The site on this target, an anti-sigma factor antagonist from a Gammaproteobacteria bacterium, is a largely helical surface where leucine, isoleucine and valine lie among basic and small polar residues. A binder has to cover the greasy parts without burying the polar groups unpartnered.

Target sequence: MTVWRTRNEPDRHRARRSNARHATPAVLGLTCRQEAPMEIATERDGGTLLLTVSGRIDGLNAHEFQDSATGAIEDADGHVILDFENVSYISSAGLRAVLLIAKTVRERHAQFAVCSLTKLVDEVFRISGFDNIVPIHETRAAAVAAAQR

Starting minibinder, 72 residues: SSVREKFLELYKFLSPEAREFMLEFIKKNGKLTESVIFEAFLRLEFLGYDISPKAIKIFDRFLKEFLEKELQ

Folding the sequences together gives this model.
């Protein structure tokens, strides 16, 4: 159990709760958003920023993903961890976005890691050689433990 | 196209400094494969080399095509 999940969103019913008043908006199932939206949740403990990413990262949202992640970084963050447990798909554009986030973290003299890759996303990282460039941990717990050393 | 052809297509749009990095990286790896090309290019971007938009577009096309083929 980690503090990471309770700092920013103690209730994981955000999709259900954030728009629960209006269960039937005018755009029900008819927009480009019929696919699962990409979302980033922010948690912070000490000098470690945890970004929990959800959904699909593709050419349509890779720039937004990069901007949101880099925009969340503060000067006090000595470690930045991307938690990909809920990332089901990543395109080549998405992979480049992760790399550019890692570059930003390095330029800020902080440490960067990714954790909890799904099988499909893990294969993308591995065949591109990305796993040779940045640290990848199997679990959030392992990534957090490495950051606290 | 062959791995050599993909390398040369990308290579011709790199700066002299980035070309030198790519050749040295390939030399250290001892072989030329798509994965070596991808890692070398990602390292160029990570290390802050100046990469033309055309080189980036070529790289994105190669990586997309390779991922689609290998992940079927």
């Amino acid at each position: 159990m980690t503090v990471w999940r309770t700092r920013n969103e103690p209730d994981r019913h955000r999709a259900r709760r954030s728009n629960a008043r209006h269960a039937t908006p005018a755009v029900l199932g008819l927009t480009c958003r019929q696919e699962a939206p990409m979302e980033i949740a922010t948690e912070r403990d000490g000098g470690t920023l945890l970004l929990t990413v959800s959904g699909r990262i593709d050419g349509l949202n890779a720039h937004e993903f990069q901007d949101s992640a880099t925009g969340a970084i503060e000067d006090a963050d000595g470690h930045v961890i991307l938690d990909f447990e809920n990332v089901s798909y990543i395109s080549s554009a998405g992979l480049r976005a992760v790399l550019l986030i890692a570059k930003t973290v390095r330029e800020r003299h902080a440490q960067f890691a990714v954790c909890s890759l799904t099988k499909l996303v893990d294969e993308v990282f591995r065949i591109s050689g990305f796993d040779n460039i940045v640290p990848i941990h199997e679990t959030r717990a392992a990534a957090v433990a490495a950051a606290q050393r | 196209s062959s791995v050599r052809e993909k390398f040369l297509e990308l290579y011709k749009f790199l700066s002299p400094e980035a070309r030198e990095f790519m050749l040295e990286f390939i030399k250290k790896n001892g072989k030329l494969t798509e994965s070596v090309i991808f890692e070398a290019f990602l390292r160029l971007e990570f290390l802050g080399y100046d990469i033309s938009p055309k080189a980036i577009k070529i790289f994105d096309r190669f990586l997309k095509e390779f991922l689609e083929k290998e992940l079927q």

All structures and binding effects here come from computation, not measurement. The binder faces the site with helices 3 and 4, and each design is built on and compared with the baseline, the best design so far.

The E39Y/I56T variant is predicted to lose a great deal of affinity. In the baseline, binder Glu39 lies against target Gly129, Asn132 and Ile133, hydrogen bonding to Asn132 and, backbone to backbone, to Ser128. Binder Ile56 only grazes target Arg96. The variant has no reliable pose, so a poorly fitting ring at 39 is only a guess.

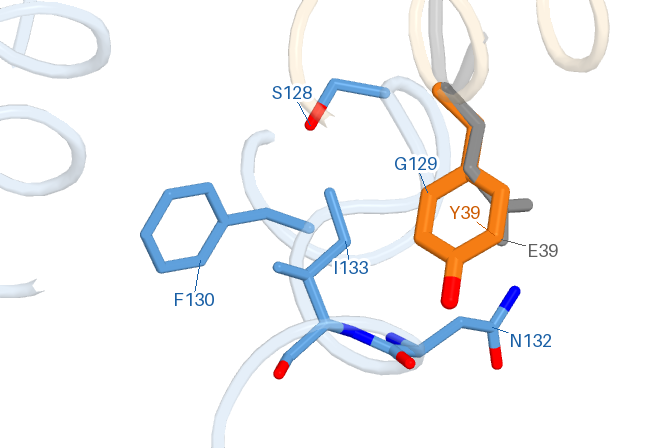
E39Y overlaid on the baseline pose near target Ser128, Gly129 and Asn132, with the old side chain gray, the new one orange and target residues blue. In every panel, a dashed line is a polar contact in that particular model; the discussion ignores those that don't recur across predictions.

E39N/G48Q is also modelled to bind far less tightly, again without a trustworthy pose. Asparagine can hydrogen bond but has less reach than glutamate. The other substitution adds a side chain at binder Gly48, a loop residue near target Lys103, and either could be responsible.

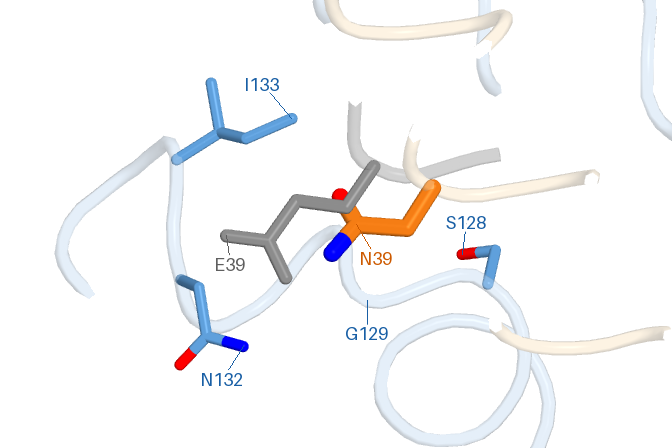
E39N beside target Ser128, Gly129, Asn132 and Ile133.

With L42F/L67D, binding is expected to decrease. Binder Leu42 sits against target Leu99, Ser128 and Ile133, whereas Phe42 meets Arg96 and Leu99 in a shifted pose. On helix 4, Asp67 gives up the leucine's nonpolar contacts with target Val124 and Ile127, instead touching Trp4 and hydrogen bonding to Ser92. The new polar bonds apparently do not repay the lost packing.

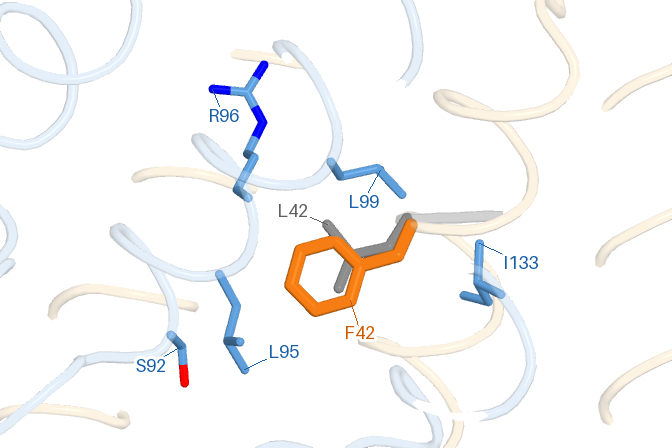
L42F near target Arg96, Leu99 and Ile133, with the old binder overlaid on the new pose.

D60P/L63F should lose much of the predicted affinity, and no dependable pose emerges. In the baseline, binder Asp60 skims target Ser92 and Arg96, and Leu63 rests on Ser92. Proline may disrupt helix 4, or the larger ring may crowd the interface.

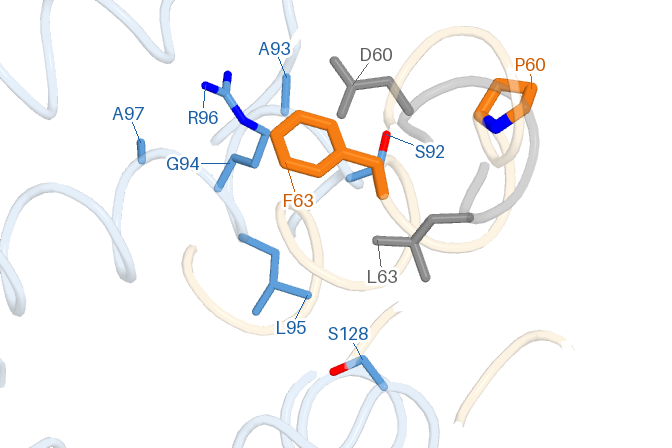
D60P/L63F overlaid on the baseline pose near target Ser92, Leu95 and Arg96.

F38M/E45Q is computed to bind about as tightly as the baseline, which stays. Binder Met38 has less contact with target Ser128 than the phenylalanine does, and Gln45 trades a salt bridge with target Arg96 for packing against Leu99. Neither the ring nor the bridge seems essential here.

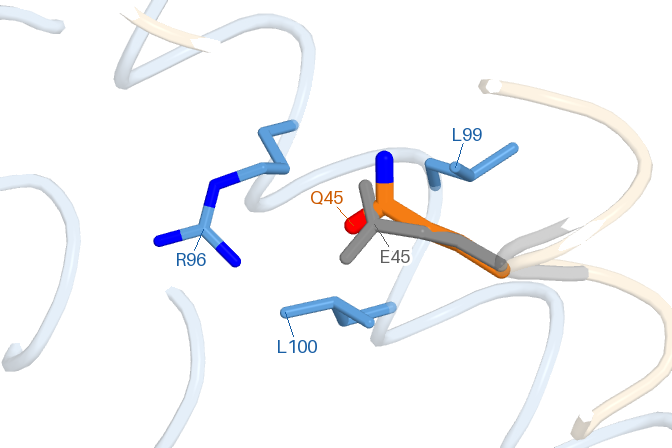
E45Q with target Arg96, Leu99 and Leu100.

With E39D/D60R, predicted binding falls sharply and the pose is uncertain. Binder Asp39 keeps the charge but is shorter, while Arg60 puts a positive charge near target Arg96. Lost reach and repulsion are both plausible causes.

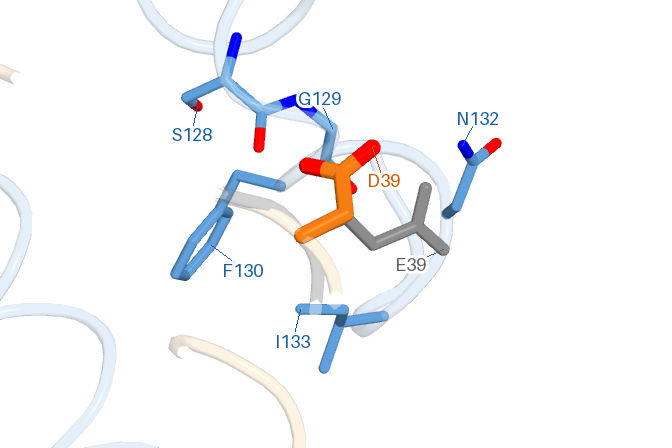
E39D overlaid on the baseline pose near target Gly129, Asn132 and Ile133.

The E24D/I56N variant is predicted to lose affinity. Binder position 24, in helix 2, has no stable target contact with either acid. Asn56 lies more closely against target Arg96 than isoleucine does, and Phe46 gains a backbone hydrogen bond to target Arg106, so the contacts do not explain the loss.

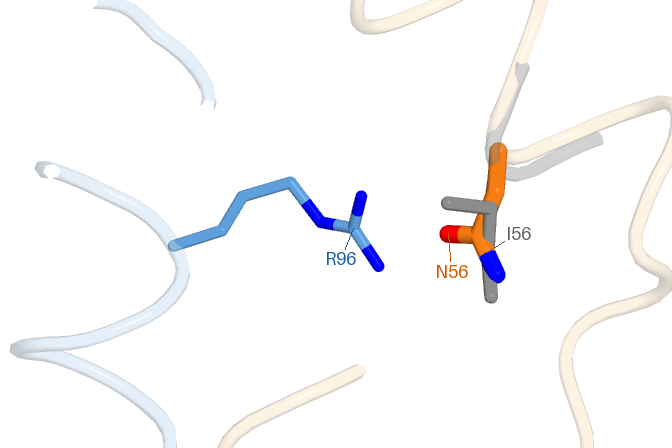
I56N beside target Arg96.

L47Y/L67W also binds less tightly in the model. Binder position 47 only brushes target Arg106 with either side chain. Trp67 keeps target Val124 but exchanges Ile127 for Tyr89, suggesting that the bulky ring fits this patch less well than leucine.

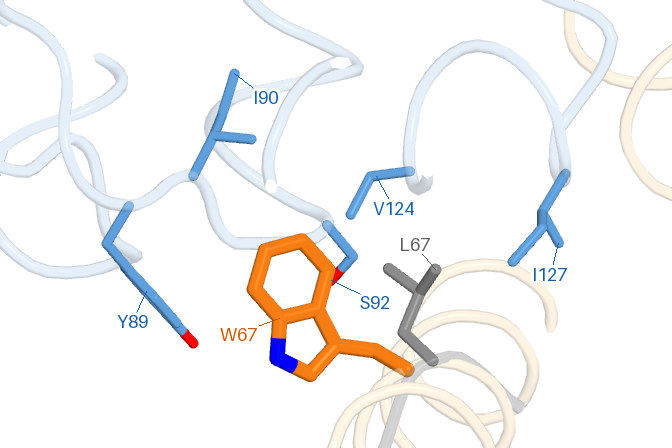
L67W among target Tyr89, Val124 and Ile127.

With E39K/R43K, binding is expected to increase greatly, and this design becomes the baseline. Binder Lys39 still lies along target Gly129 and Asn132 but loses the glutamate's hydrogen bonds. Lys43 keeps target Ile133 while dropping the arginine's bond to the Asn132 backbone. Elsewhere, binder Glu45 gains contact with target Leu99, and Asp60 with Arg96. The contacts do not readily account for so large a gain, and neither lysine can be credited alone.

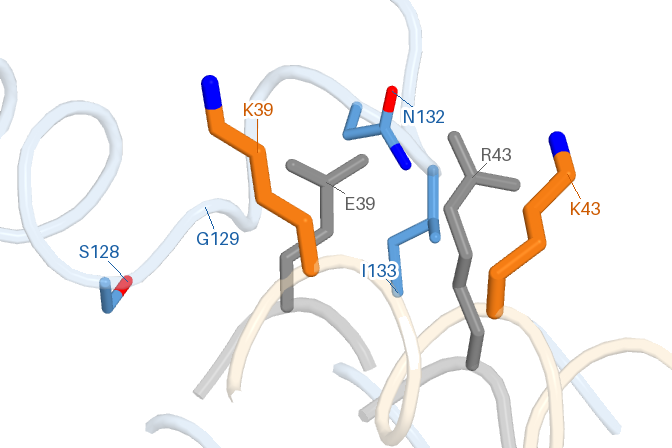
E39K/R43K with target Ser128, Gly129, Asn132 and Ile133.

F46V/L67V is predicted to lose a large part of that affinity, with no reliable pose. Binder Phe46 spans target Ala102, Lys103, Arg106 and Ile133, while Leu67 covers Ser92, Val124 and Ile127. Valine is shorter and less suited to helices, so it probably underfills one or both patches.

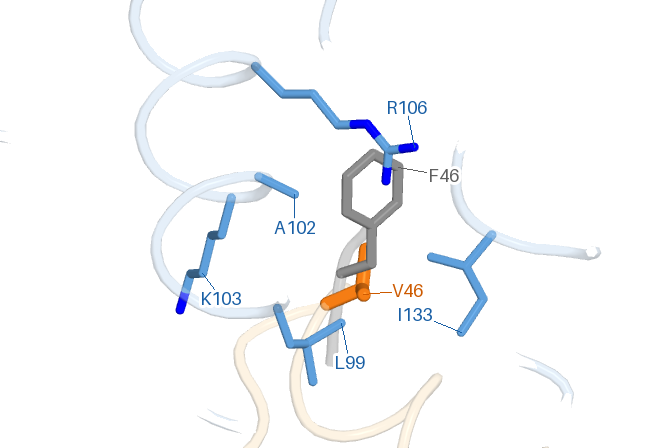
F46V near target Ala102, Lys103, Arg106 and Ile133.

F25Y/L47E is modelled as much weaker too, and cannot be placed with confidence. Binder Phe25 and Leu47 make only glancing contact with target Asn132 and Arg106, respectively. That explains little, though the more polar replacements might disturb the binder's own packing.

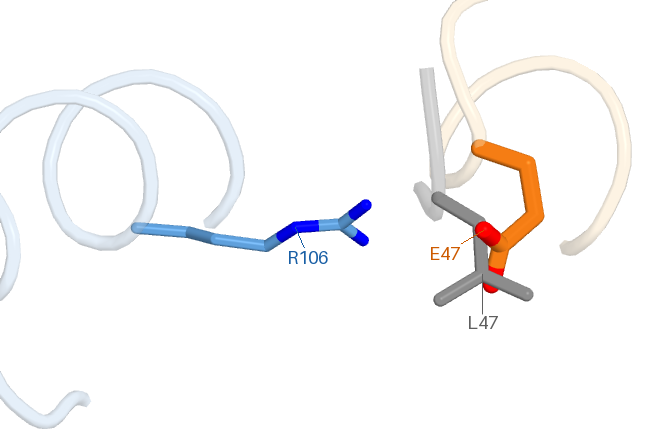
L47E beside target Arg106.

With F38V/L42M, predicted binding increases, giving a new baseline. Binder Val38 settles against target Ser128, which the phenylalanine now only skims. Met42 reaches target Leu95, Leu99 and Phe130, where Leu42 meets Gly129, Phe130 and Ile133. Binder Leu47 also gains a backbone hydrogen bond to target Arg106. Flexible methionine may suit this hydrophobic patch, perhaps helped by a smaller neighbor one turn away.

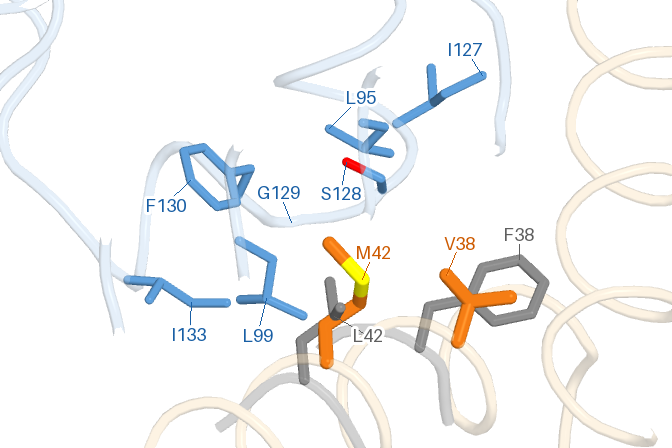
F38V/L42M with target Leu95, Leu99, Ser128 and Phe130.

The I58V/F62I variant should keep the predicted affinity of the baseline and is not adopted. Neither helix 4 position contacts the target consistently, before or after, which fits the lack of effect.

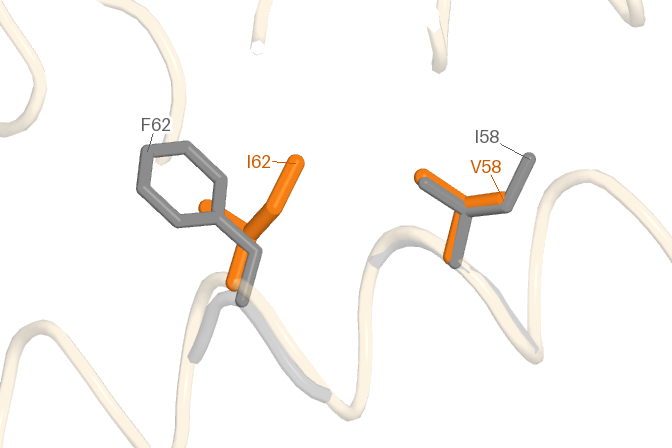
I58V/F62I, with no target residue close enough to be drawn.

L47G/L67Q is computed to bind far less tightly. Binder Gly47 loses the backbone bond to target Arg106, possibly because glycine loosens the end of helix 3. Gln67 keeps target Ser92 and Ile127 and hydrogen bonds to Ser128, but leaves Val124. Binder Leu63 also loses target Leu95.

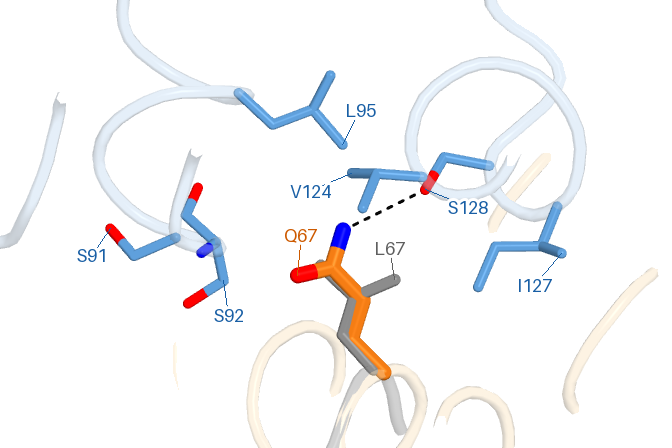
L67Q among target Ser92, Val124, Ile127 and Ser128.

With K64Y/L67S, binding is expected to stay level, so the baseline stands. Binder Lys64 hardly reaches target Ser92, but Tyr64 lies against Tyr89, Ile90, Leu120 and Val124 and hydrogen bonds to the Ile90 backbone. In the shifted pose, binder Ser67 meets target Glu123 and Val124 but not Ile127. The tyrosine may compensate for the missing leucine.

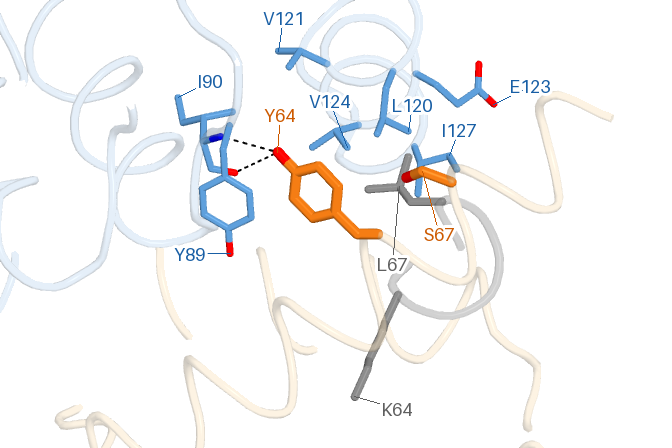
K64Y/L67S with target Tyr89, Ile90, Leu120 and Val124.

The K39E/I56S variant is predicted to gain affinity and becomes the baseline. Binder Glu39 recovers its hydrogen bond to target Asn132, while Ser56 hydrogen bonds to target Arg96, including through the backbone, where isoleucine only grazes it. Binder Met42 and Lys43 both pick up target Ile133. Since glutamate and lysine each appear at 39 in an improved design, a long, flexible side chain may matter more there than charge.

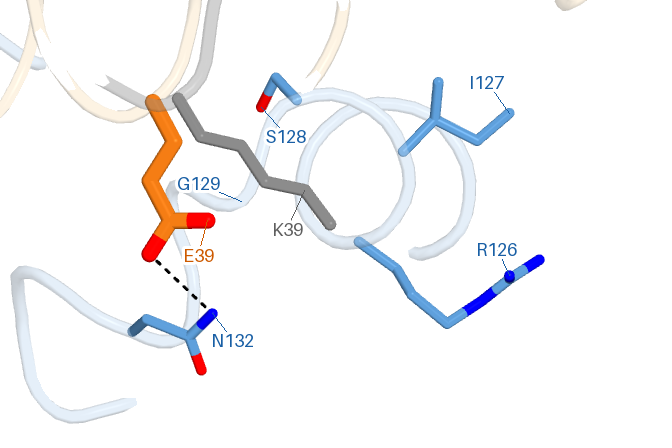
K39E beside target Ser128, Gly129 and Asn132.

E70S/L71M binds about as tightly as the baseline in the model and is not kept. Binder position 70 touches target Ile127 with either side chain, and Met71 keeps target Glu123 while swapping Ile127 for Val124. This end of helix 4 seems tolerant.

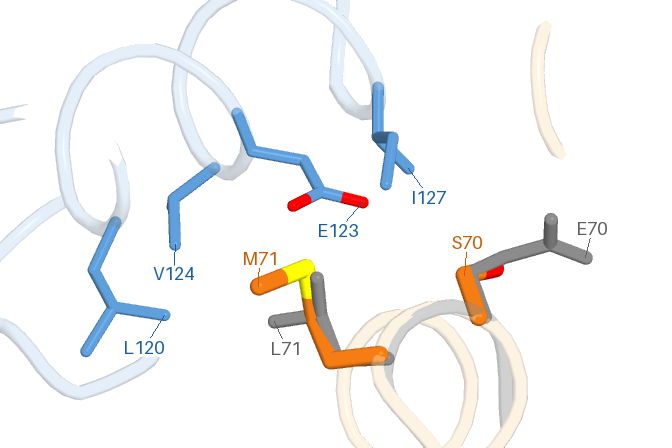
E70S/L71M with target Glu123, Val124 and Ile127.

The best design overall carries F38V/L42M/R43K/I56S, with Glu39 restored. It has a confidently modelled interface and is predicted to bind far more tightly than the start.

Final sequence: SSVREKFLELYKFLSPEAREFMLEFIKKNGKLTESVIVEAFMKLEFLGYDISPKASKIFDRFLKEFLEKELQ

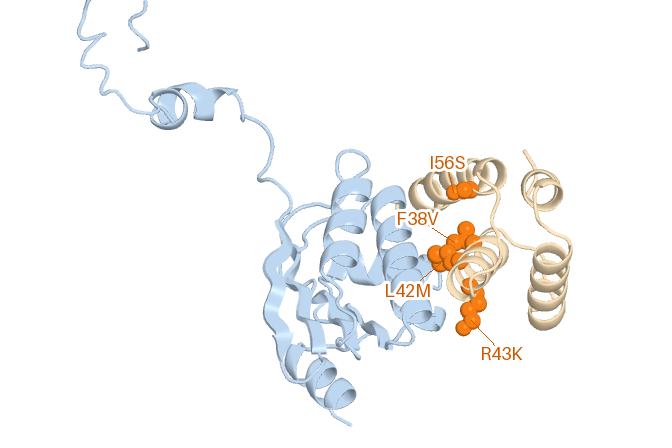
The final complex, with the target pale blue, the binder pale orange and side chains that differ from the start as orange spheres.

Although paired substitutions leave individual credit uncertain, the predictions favor a hydrophobic center on binder helix 3. That means flexible Met42 against target Leu95, Leu99, Phe130 and Ile133, small Val38 against Ser128, and aromatic Phe46 across Ala102, Lys103, Arg106 and Ile133. Beside them, they favor a long polar side chain at 39 near target Asn132, Lys43 over target Ile133, and Leu47 with its backbone bonded to target Arg106.

Target Arg96 is met by binder Glu45 and Asp60 through salt bridges, Ser56 through hydrogen bonds, and Phe59 through packing. Further along helix 4, binder Leu63, Phe66 and Leu67 supply nonpolar cover for target Ser92, Leu95, Val124 and Ile127.

The predictions disfavor designs with short or aromatic side chains at binder position 39, phenylalanine at 42 or 63, valine at 46, proline or arginine at 60, and any of the replacements tried at 47. They also favor keeping Leu67, since the only design that replaces it without a predicted loss adds Tyr64 alongside.